# Design review: a nanobody against a helix-turn-helix domain protein

The target is a helix-turn-helix domain protein from Alphaproteobacteria; the sequence may be one domain of it.

Target sequence: MGTPARHRVLPPPTARLLSRPEAAAYAGVSPTTFDRMMGDGFMPGPKKVYGRVLWDVRALDAAIDCLPGDGMSTEGVDTVSNDWD

Starting nanobody, numbered sequentially along the chain shown: QVQLQQSGGGLVQAGGSLRLSCAASGRTSSILQIGWFRQAPGKEREFVGGIHLVEGTTTYADSVRGRFTISRDDAKATVYLQMNSLKPEDTAVYYCATSRYFRMVTSESDYEIWGQGTQVTVSS

The two are predicted to dock like this:
Amino acid sequence: MGTPARHRVLPPPTARLLSRPEAAAYAGVSPTTFDRMMGDGFMPGPKKVYGRVLWDVRALDAAIDCLPGDGMSTEGVDTVSNDWD
Amino acid sequence: QVQLQQSGGGLVQAGGSLRLSCAASGRTSSILQIGWFRQAPGKEREFVGGIHLVEGTTTYADSVRGRFTISRDDAKATVYLQMNSLKPEDTAVYYCATSRYFRMVTSESDYEIWGQGTQVTVSS
Repeated sequence: MGTPARHRVLPPPTARLLSRPEAAAYAGVSPTTFDRMMGDGFMPGPKKVYGRVLWDVRALDAAIDCLPGDGMSTEGVDTVSNDWD
Repeated sequence: QVQLQQSGGGLVQAGGSLRLSCAASGRTSSILQIGWFRQAPGKEREFVGGIHLVEGTTTYADSVRGRFTISRDDAKATVYLQMNSLKPEDTAVYYCATSRYFRMVTSESDYEIWGQGTQVTVSS
């Protein structure tokens, strides 16, 4: 329920659901660019969870893998997760 | 890259059923959606239905809703189009295709990798 005694904004490992700034940062783009990518149909839309607007990391990963310019596949290869920042 | 291999199809009487298969190979983890299209002689290629492989949602053209069903077998990296209550108007070459868009798309111009096509002929 509550946060740890030491408050953390960006824990490692990453939470499964990210806010808009966090989702943009996860994809390595500004929030404005992230919004444009969503509007162009290349990024997932958010989930609405108890009044919050959040992005699923698994959906972000799938979308990133398919971005134009030869995205990397993670199918069947566990080590490819290290392309993940 | 990704390749799509189609199978199934053939000749069937009106009211009959067929199941088409679309087997993906190559970098299949990068496939976000599979769409089915058809092209009757002298007509433009039209969207039939599609499945979003990440979100699990399906969508169908009005002309086939309730008669066609799309399903998947992830172990075989294969998507199926089950066609029931077939009509002569369903006669066409059917194609499966994939798109790099995350958003579900229904225009053929938004799909870039196509299967080879399979003929479905429905006799009256």

Nothing here was measured: the structures, and every verdict on binding, come from computation.

## 1. R103N

The first variant changes R103, in CDR3 of the binder. In the starting design, which serves as the first parent sequence, R103 shares a backbone-to-backbone hydrogen bond with the target's G41 and rests its side chain against the same residue. The substitution puts a short, neutral asparagine in place of a long, positively charged arginine.

Predicted binding is strongly reduced, and the parent sequence stays as it was. The model no longer offers a placement that can be trusted, so no new contacts can be read for N103. A likely reason is the loss of arginine's length and charge, since any residue here could in principle supply the backbone bond.

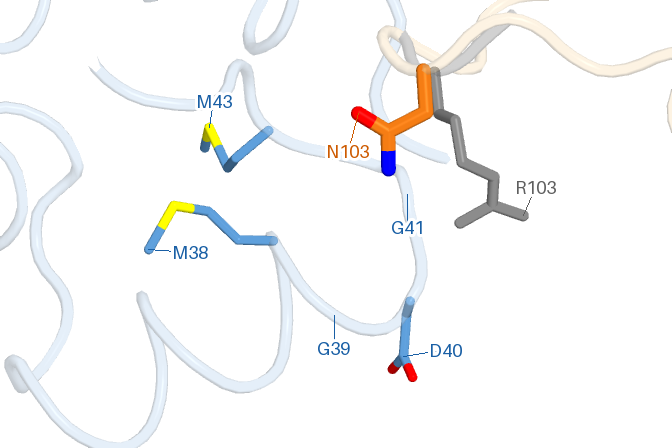
R103N laid onto the earlier design's pose, with the old side chain gray, the new one orange and target residues M38, G39, D40, G41 and M43 blue. Each close-up shows one of several predicted models, with close polar atoms joined by dashes; some don't hold up in repeat predictions, and the text doesn't count them.

## 2. S30G

S30 lies in CDR1, where it only grazes the target's C66. Glycine removes its small polar side chain altogether.

This variant ranks worse than the parent sequence, which is kept. Its binding pose is too uncertain to interpret. So slight a contact does not explain the drop by itself; glycine's extra backbone freedom may contribute, by leaving CDR1 less well ordered.

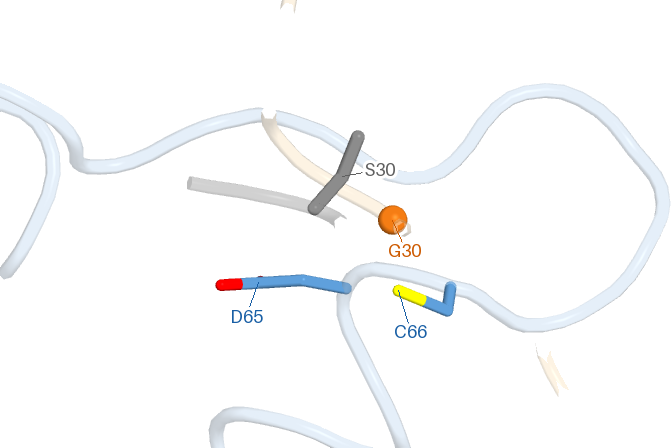
S30G laid onto the earlier design's pose, with target residues D65 and C66.

## 3. L32I

Two positions along CDR1, L32 sits against the target's A62 and C66, a small and largely nonpolar patch of helix. Isoleucine has the same number of atoms and the same greasy character, but it branches closer to the backbone.

Predicted binding is reduced, and L32 stays in the parent sequence. The modelled complex is not dependable enough to show where I32 goes. Because size and polarity barely change, the side chain's shape is the likeliest culprit.

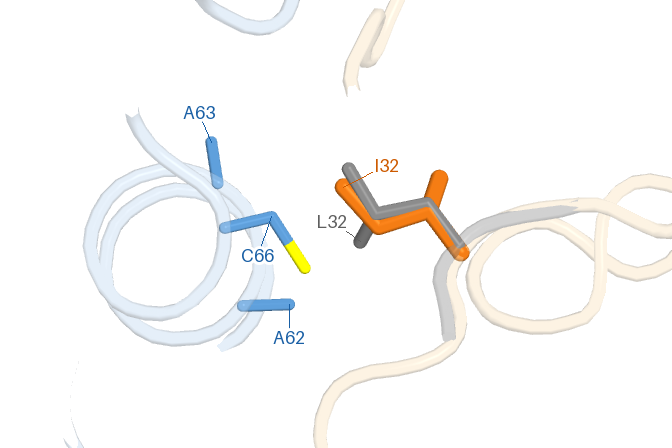
L32I laid onto the earlier design's pose, with target residues A62, A63 and C66.

## 4. Y101W

Y101, in CDR3, lies against the target's G41 and F42. Tryptophan keeps an aromatic ring at this position but makes it bulkier, and it replaces tyrosine's hydroxyl with a ring nitrogen.

The variant ranks worse, so Y101 remains. No reliable arrangement at the interface emerges for W101. The added bulk may be hard to fit beside G41 and F42, though without a trustworthy pose this stays a guess.

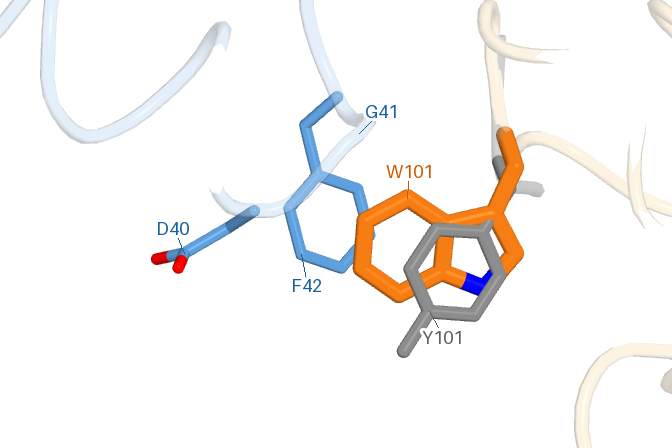
Y101W laid onto the earlier design's pose, with target residues D40, G41 and F42.

## 5. L32F

This variant returns to L32 and its contacts with the target's A62 and C66. Phenylalanine is also hydrophobic, but it is larger, and its ring is flat and rigid.

It ranks far worse than the parent sequence, which is unchanged. Again the model does not settle on a believable pose. Taken with L32I, the result suggests that hydrophobicity alone is not enough here and that leucine's particular size and shape matter.

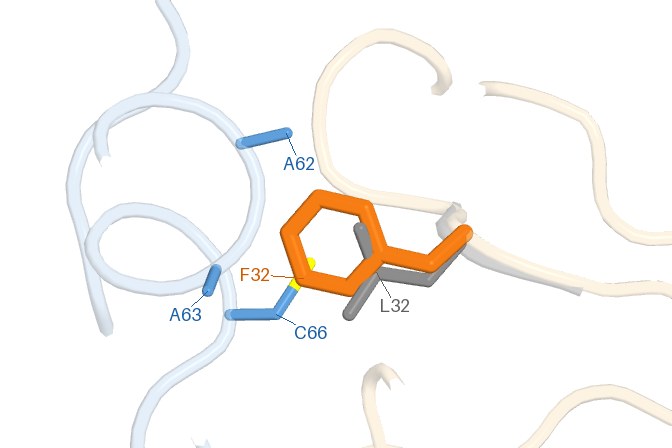
L32F laid onto the earlier design's pose, with target residues A62, A63 and C66.

## 6. G26I + I31L + L32P

Three CDR1 substitutions arrive together. G26 has no steady contact with the target, I31 just reaches C66, and L32 makes the contacts with A62 and C66 already described. The first change adds a bulky side chain, the second moves a branch point, and the third brings in proline, which stiffens the backbone.

Predicted binding is reduced, and none of the three is carried forward. The complex cannot be placed with confidence. Proline's rigidity and the loss of leucine could both disturb the loop, but the trio does not reveal how much each change contributes.

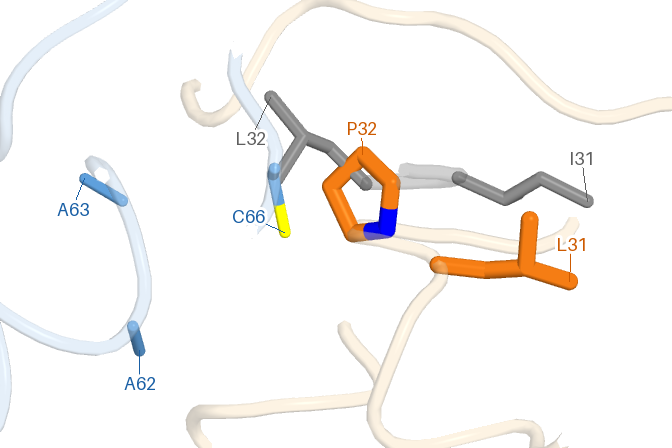
I31L and L32P, with target residues A62, A63 and C66.

## 7. F102N

F102, in CDR3, has the broadest contacts of the starting design. It shares a backbone-to-backbone hydrogen bond with the target's G41, and its ring lies against M43, P44, A59 and A63. Asparagine is smaller and polar.

The variant ranks far worse, and F102 stays. The predicted position of N102 is not secure enough to describe. The likely cost is hydrophobic: a small polar side chain is a poor substitute for an aromatic ring among those mostly nonpolar residues.

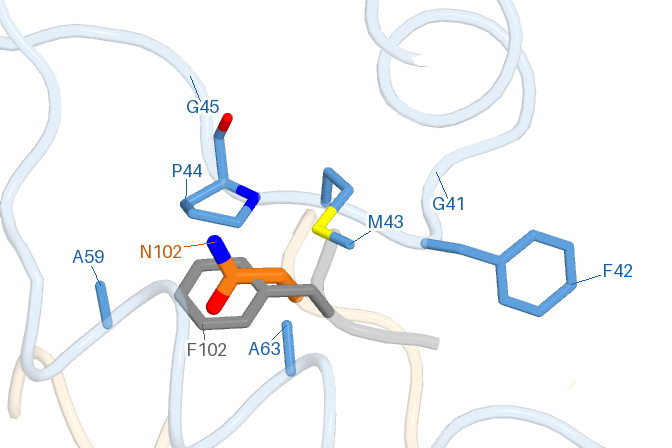
F102N laid onto the earlier design's pose, with target residues G41, F42, M43, P44, G45, A59 and A63.

## 8. Y101S

Y101 is changed again, this time to serine. The residue in place touches the target's G41 and F42; serine retains a hydroxyl but loses the whole ring.

Predicted binding is strongly reduced, and the parent sequence is still the starting design. The interface model is left without a firm answer. Serine is probably too small to cover G41 and F42 as tyrosine does.

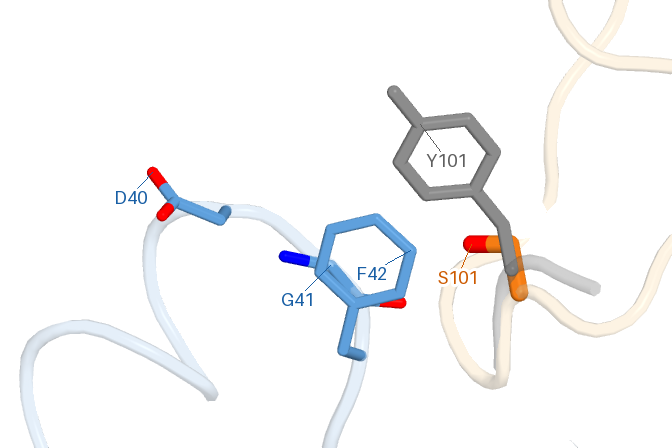
Y101S laid onto the earlier design's pose, with target residues D40, G41 and F42.

## 9. S30R + Y101M + F102W

This variant joins one CDR1 substitution to two in CDR3. S30 only skims the target's C66, Y101 covers G41 and F42, and F102 combines its backbone bond to G41 with contacts to M43, P44, A59 and A63. The new residues are a long, charged arginine, a flexible, nonpolar methionine and a larger aromatic tryptophan.

The variant ranks better and becomes the new parent sequence, with all three substitutions carried forward. The side chain of R30 now forms a hydrogen bond to the backbone of the target's D65. M101 and W102 keep the contacts of the residues they replace, including the backbone bond to G41. The pose also shifts, and the unchanged R100 comes to rest against C66. The extra reach of R30 is a plausible contributor, but the three changes are not separated.

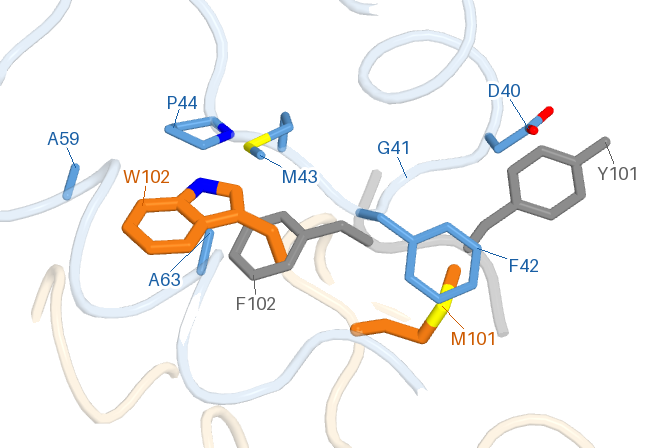
Y101M and F102W, with target residues D40, G41, F42, M43, P44, A59 and A63.

## 10. R100N

R100, in CDR3, touches the target's C66 in the new parent sequence. Asparagine is shorter and carries no charge.

Predicted binding is reduced, so R100 stays. N100 makes only glancing contact with the target's F42, C66 and P68. The shorter side chain probably cannot replace arginine's firmer contact, even though it comes near more residues.

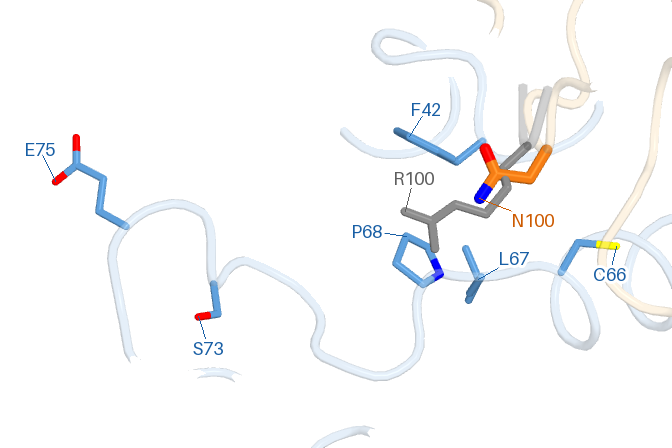
R100N, with target residues F42, C66, L67, P68, S73 and E75.

## 11. R100Y

The same arginine, with the same contact to C66, is now replaced by tyrosine. This side chain is large, but it is aromatic and neutral rather than flexible and charged.

The variant ranks far worse, and the parent sequence is kept. No usable pose is available for Y100. Since neither asparagine nor tyrosine serves here, arginine's combination of length, flexibility and positive charge appears to matter more than bulk alone.

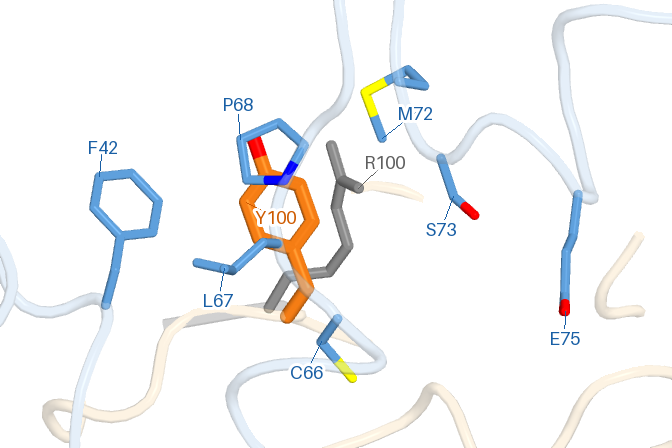
R100Y, with target residues F42, C66, L67, P68, M72, S73 and E75.

## 12. R30Y + M101K + W102F

All three positions changed in the current parent sequence are altered again. R30 bonds through its side chain to the backbone of the target's D65, M101 covers G41 and F42, and W102 holds the backbone bond to G41 while touching M43, P44, A59 and A63. The substitutions bring in a neutral aromatic, a charged lysine and a smaller aromatic.

Predicted binding is strongly reduced, and none of the changes is kept. The model gives no dependable picture of the new contacts. Placing lysine's charge where methionine met F42 is one possible problem, but the blame cannot be divided among the three.

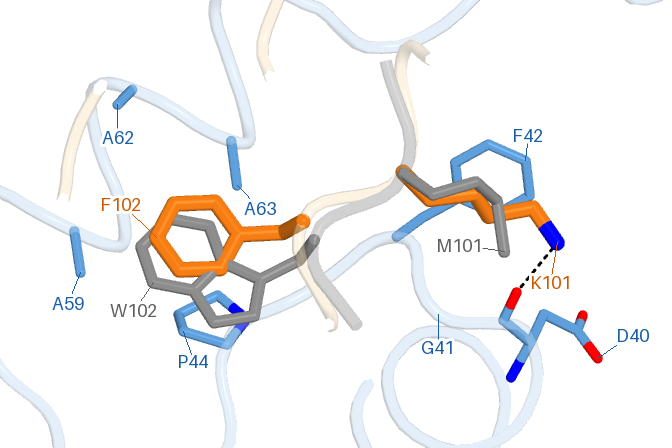
M101K and W102F, with target residues D40, G41, F42, P44, A59, A62 and A63.

## 13. S29N

S29, in CDR1, makes marginal contact with the target's C66. Asparagine is somewhat larger and still polar.

This variant ranks better, and N29 joins the parent sequence. The new side chain lightly touches D65 as well as C66. That is a small change, and the contacts do not fully explain the gain; slightly longer polar reach may help.

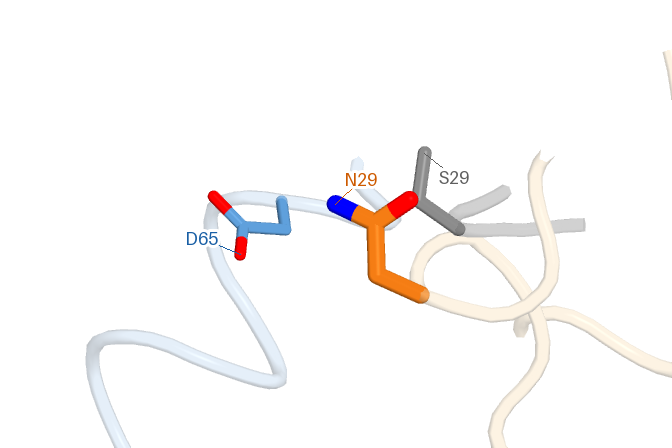
S29N, with target residue D65.

## 14. L53M

L53 lies in CDR2 and has no steady contact with the target in the current parent sequence. Methionine is similarly hydrophobic but unbranched and more flexible.

Predicted binding is essentially unchanged, and L53 is retained. M53 makes no lasting contact either, which fits the neutral result: a modest change in shape has little to act on here.

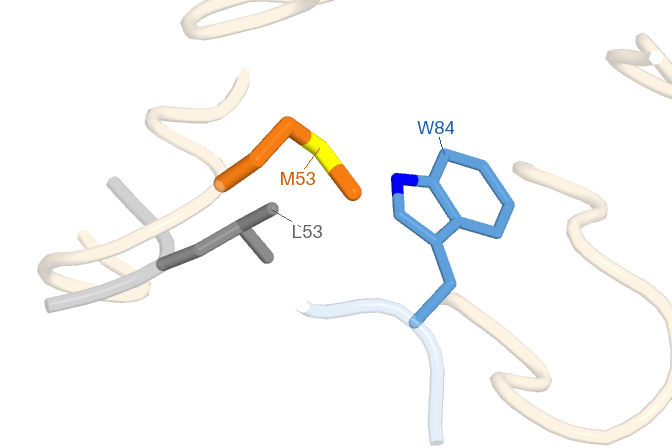
L53M, with target residue W84.

## 15. R30N + M101Y + R103V

This variant changes one CDR1 residue and two in CDR3. In the present parent sequence, R30 lightly touches the target's D65 and C66, and M101 covers G41 and F42. R103 bonds through its side chain to the backbone of G39, pairs backbone to backbone with G41 and also rests on G41. Asparagine shortens position 30, tyrosine restores the original residue at 101, and valine removes both charge and length at 103.

The variant ranks far worse, and the parent sequence stands. Where the new side chains would settle is unclear. Valine cannot make a side-chain hydrogen bond to G39, which may be part of the loss, but the other two changes cannot be ruled out.

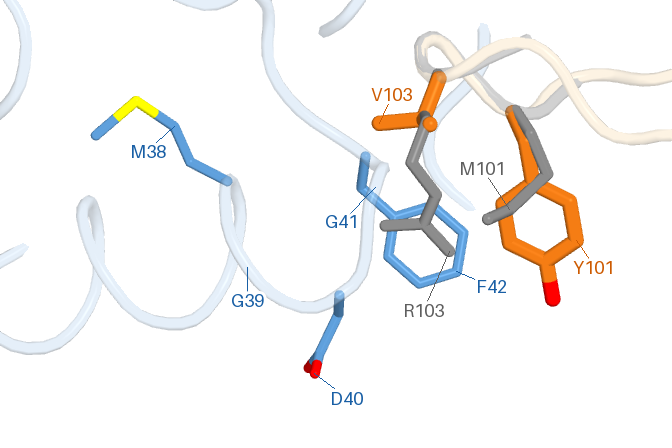
M101Y and R103V laid onto the earlier design's pose, with target residues M38, G39, D40, G41 and F42.

## 16. V54F

V54, in CDR2, makes only light contact with the target's A62. Phenylalanine offers a much larger hydrophobic surface.

Predicted binding is improved, and F54 enters the parent sequence. The pose shifts, and the ring now lies against the target's R58, A59 and A62. The larger side chain likely fills space that valine left open along this helix.

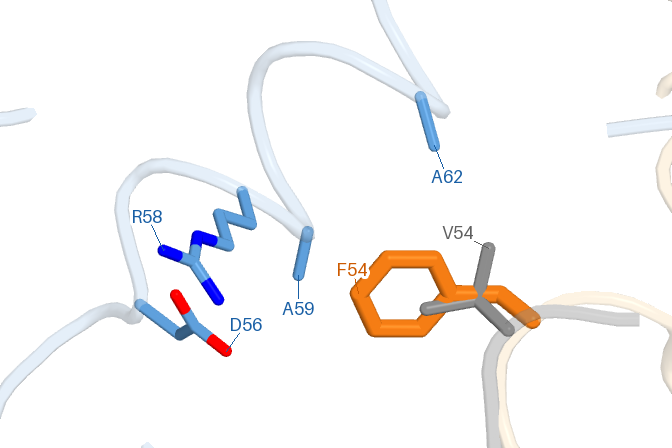
V54F, with target residues D56, R58, A59 and A62.

## 17. G26S + L32F + R100Y

The last variant spans CDR1 and CDR3. G26 has no steady contact with the target, L32 rests on A62 and C66, and R100 touches C66. Serine adds a small polar group, while phenylalanine and tyrosine each introduce a ring.

It ranks far worse, and the parent sequence is kept. The pose shifts, none of the three new residues holds a steady contact, and R103 loses its backbone-to-backbone bond with G41. The rings may fit poorly around C66, in keeping with the earlier single variants L32F and R100Y, though the share of each change is unknown here.

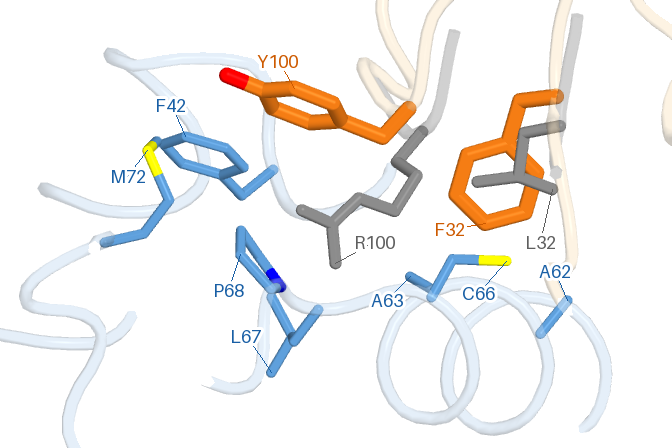
L32F and R100Y, with target residues F42, A62, A63, C66, L67, P68 and M72.

## The final design

The best design overall is the parent sequence carrying S29N, S30R, V54F, Y101M and F102W. It ranks far better than the starting design, and its predicted interface is moderately confident.

Final nanobody: QVQLQQSGGGLVQAGGSLRLSCAASGRTNRILQIGWFRQAPGKEREFVGGIHLFEGTTTYADSVRGRFTISRDDAKATVYLQMNSLKPEDTAVYYCATSRMWRMVTSESDYEIWGQGTQVTVSS

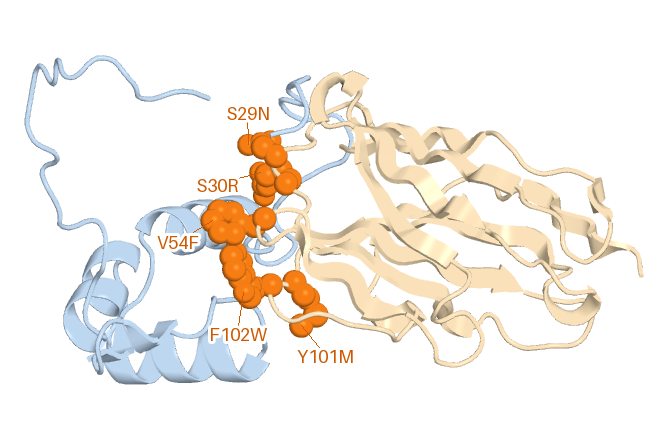
The whole final complex, with the target pale blue, the binder pale orange and the side chains that differ from the start shown as orange spheres.

## What this target wants from a binder

The predictions favor a CDR3 that pairs with the target's G41 through the backbones of residues 102 and 103. At 102 they favor a large aromatic side chain against M43, P44, A59 and A63. Asparagine fails there; tryptophan appears in the best design, but its advantage over phenylalanine was never isolated. At 103, arginine is the residue to keep: asparagine alone is costly, and valine fails in a combination.

Position 101 needs a side chain that covers G41 and F42. Methionine does so in the final design, though its own contribution is unproven. Serine and tryptophan both rank worse as single changes from tyrosine, and lysine appears only in an unsuccessful combination. At 100, arginine beside C66 is favored over asparagine or tyrosine.

On the helix side, L32 suits A62 and C66, and even similar hydrophobic replacements are disfavored. Phenylalanine at 54 has the clearest support of the changes carried forward, because it improves the prediction alone and gains visible contacts with R58, A59 and A62. N29 also helps alone, for less obvious reasons. Near D65, R30 belongs to a successful combination, while glycine at that position is unfavorable from the starting serine.

The final model also places the target's W84 against the binder's A24, I34, L53, D74, A77 and V79, with a hydrogen bond from D74. These contacts are absent from the starting interface and cannot be credited to any one substitution. L53M was neutral before F54 was introduced, so that tolerance may not hold now that L53 touches W84.

Overall, the predictions favor hydrophobic side chains of well-matched shape over the helix, and arginines at 100 and 103. They advise against small polar replacements at 101 and 102, and against assuming that a bigger ring is always better: it helps at 54 but not at 32.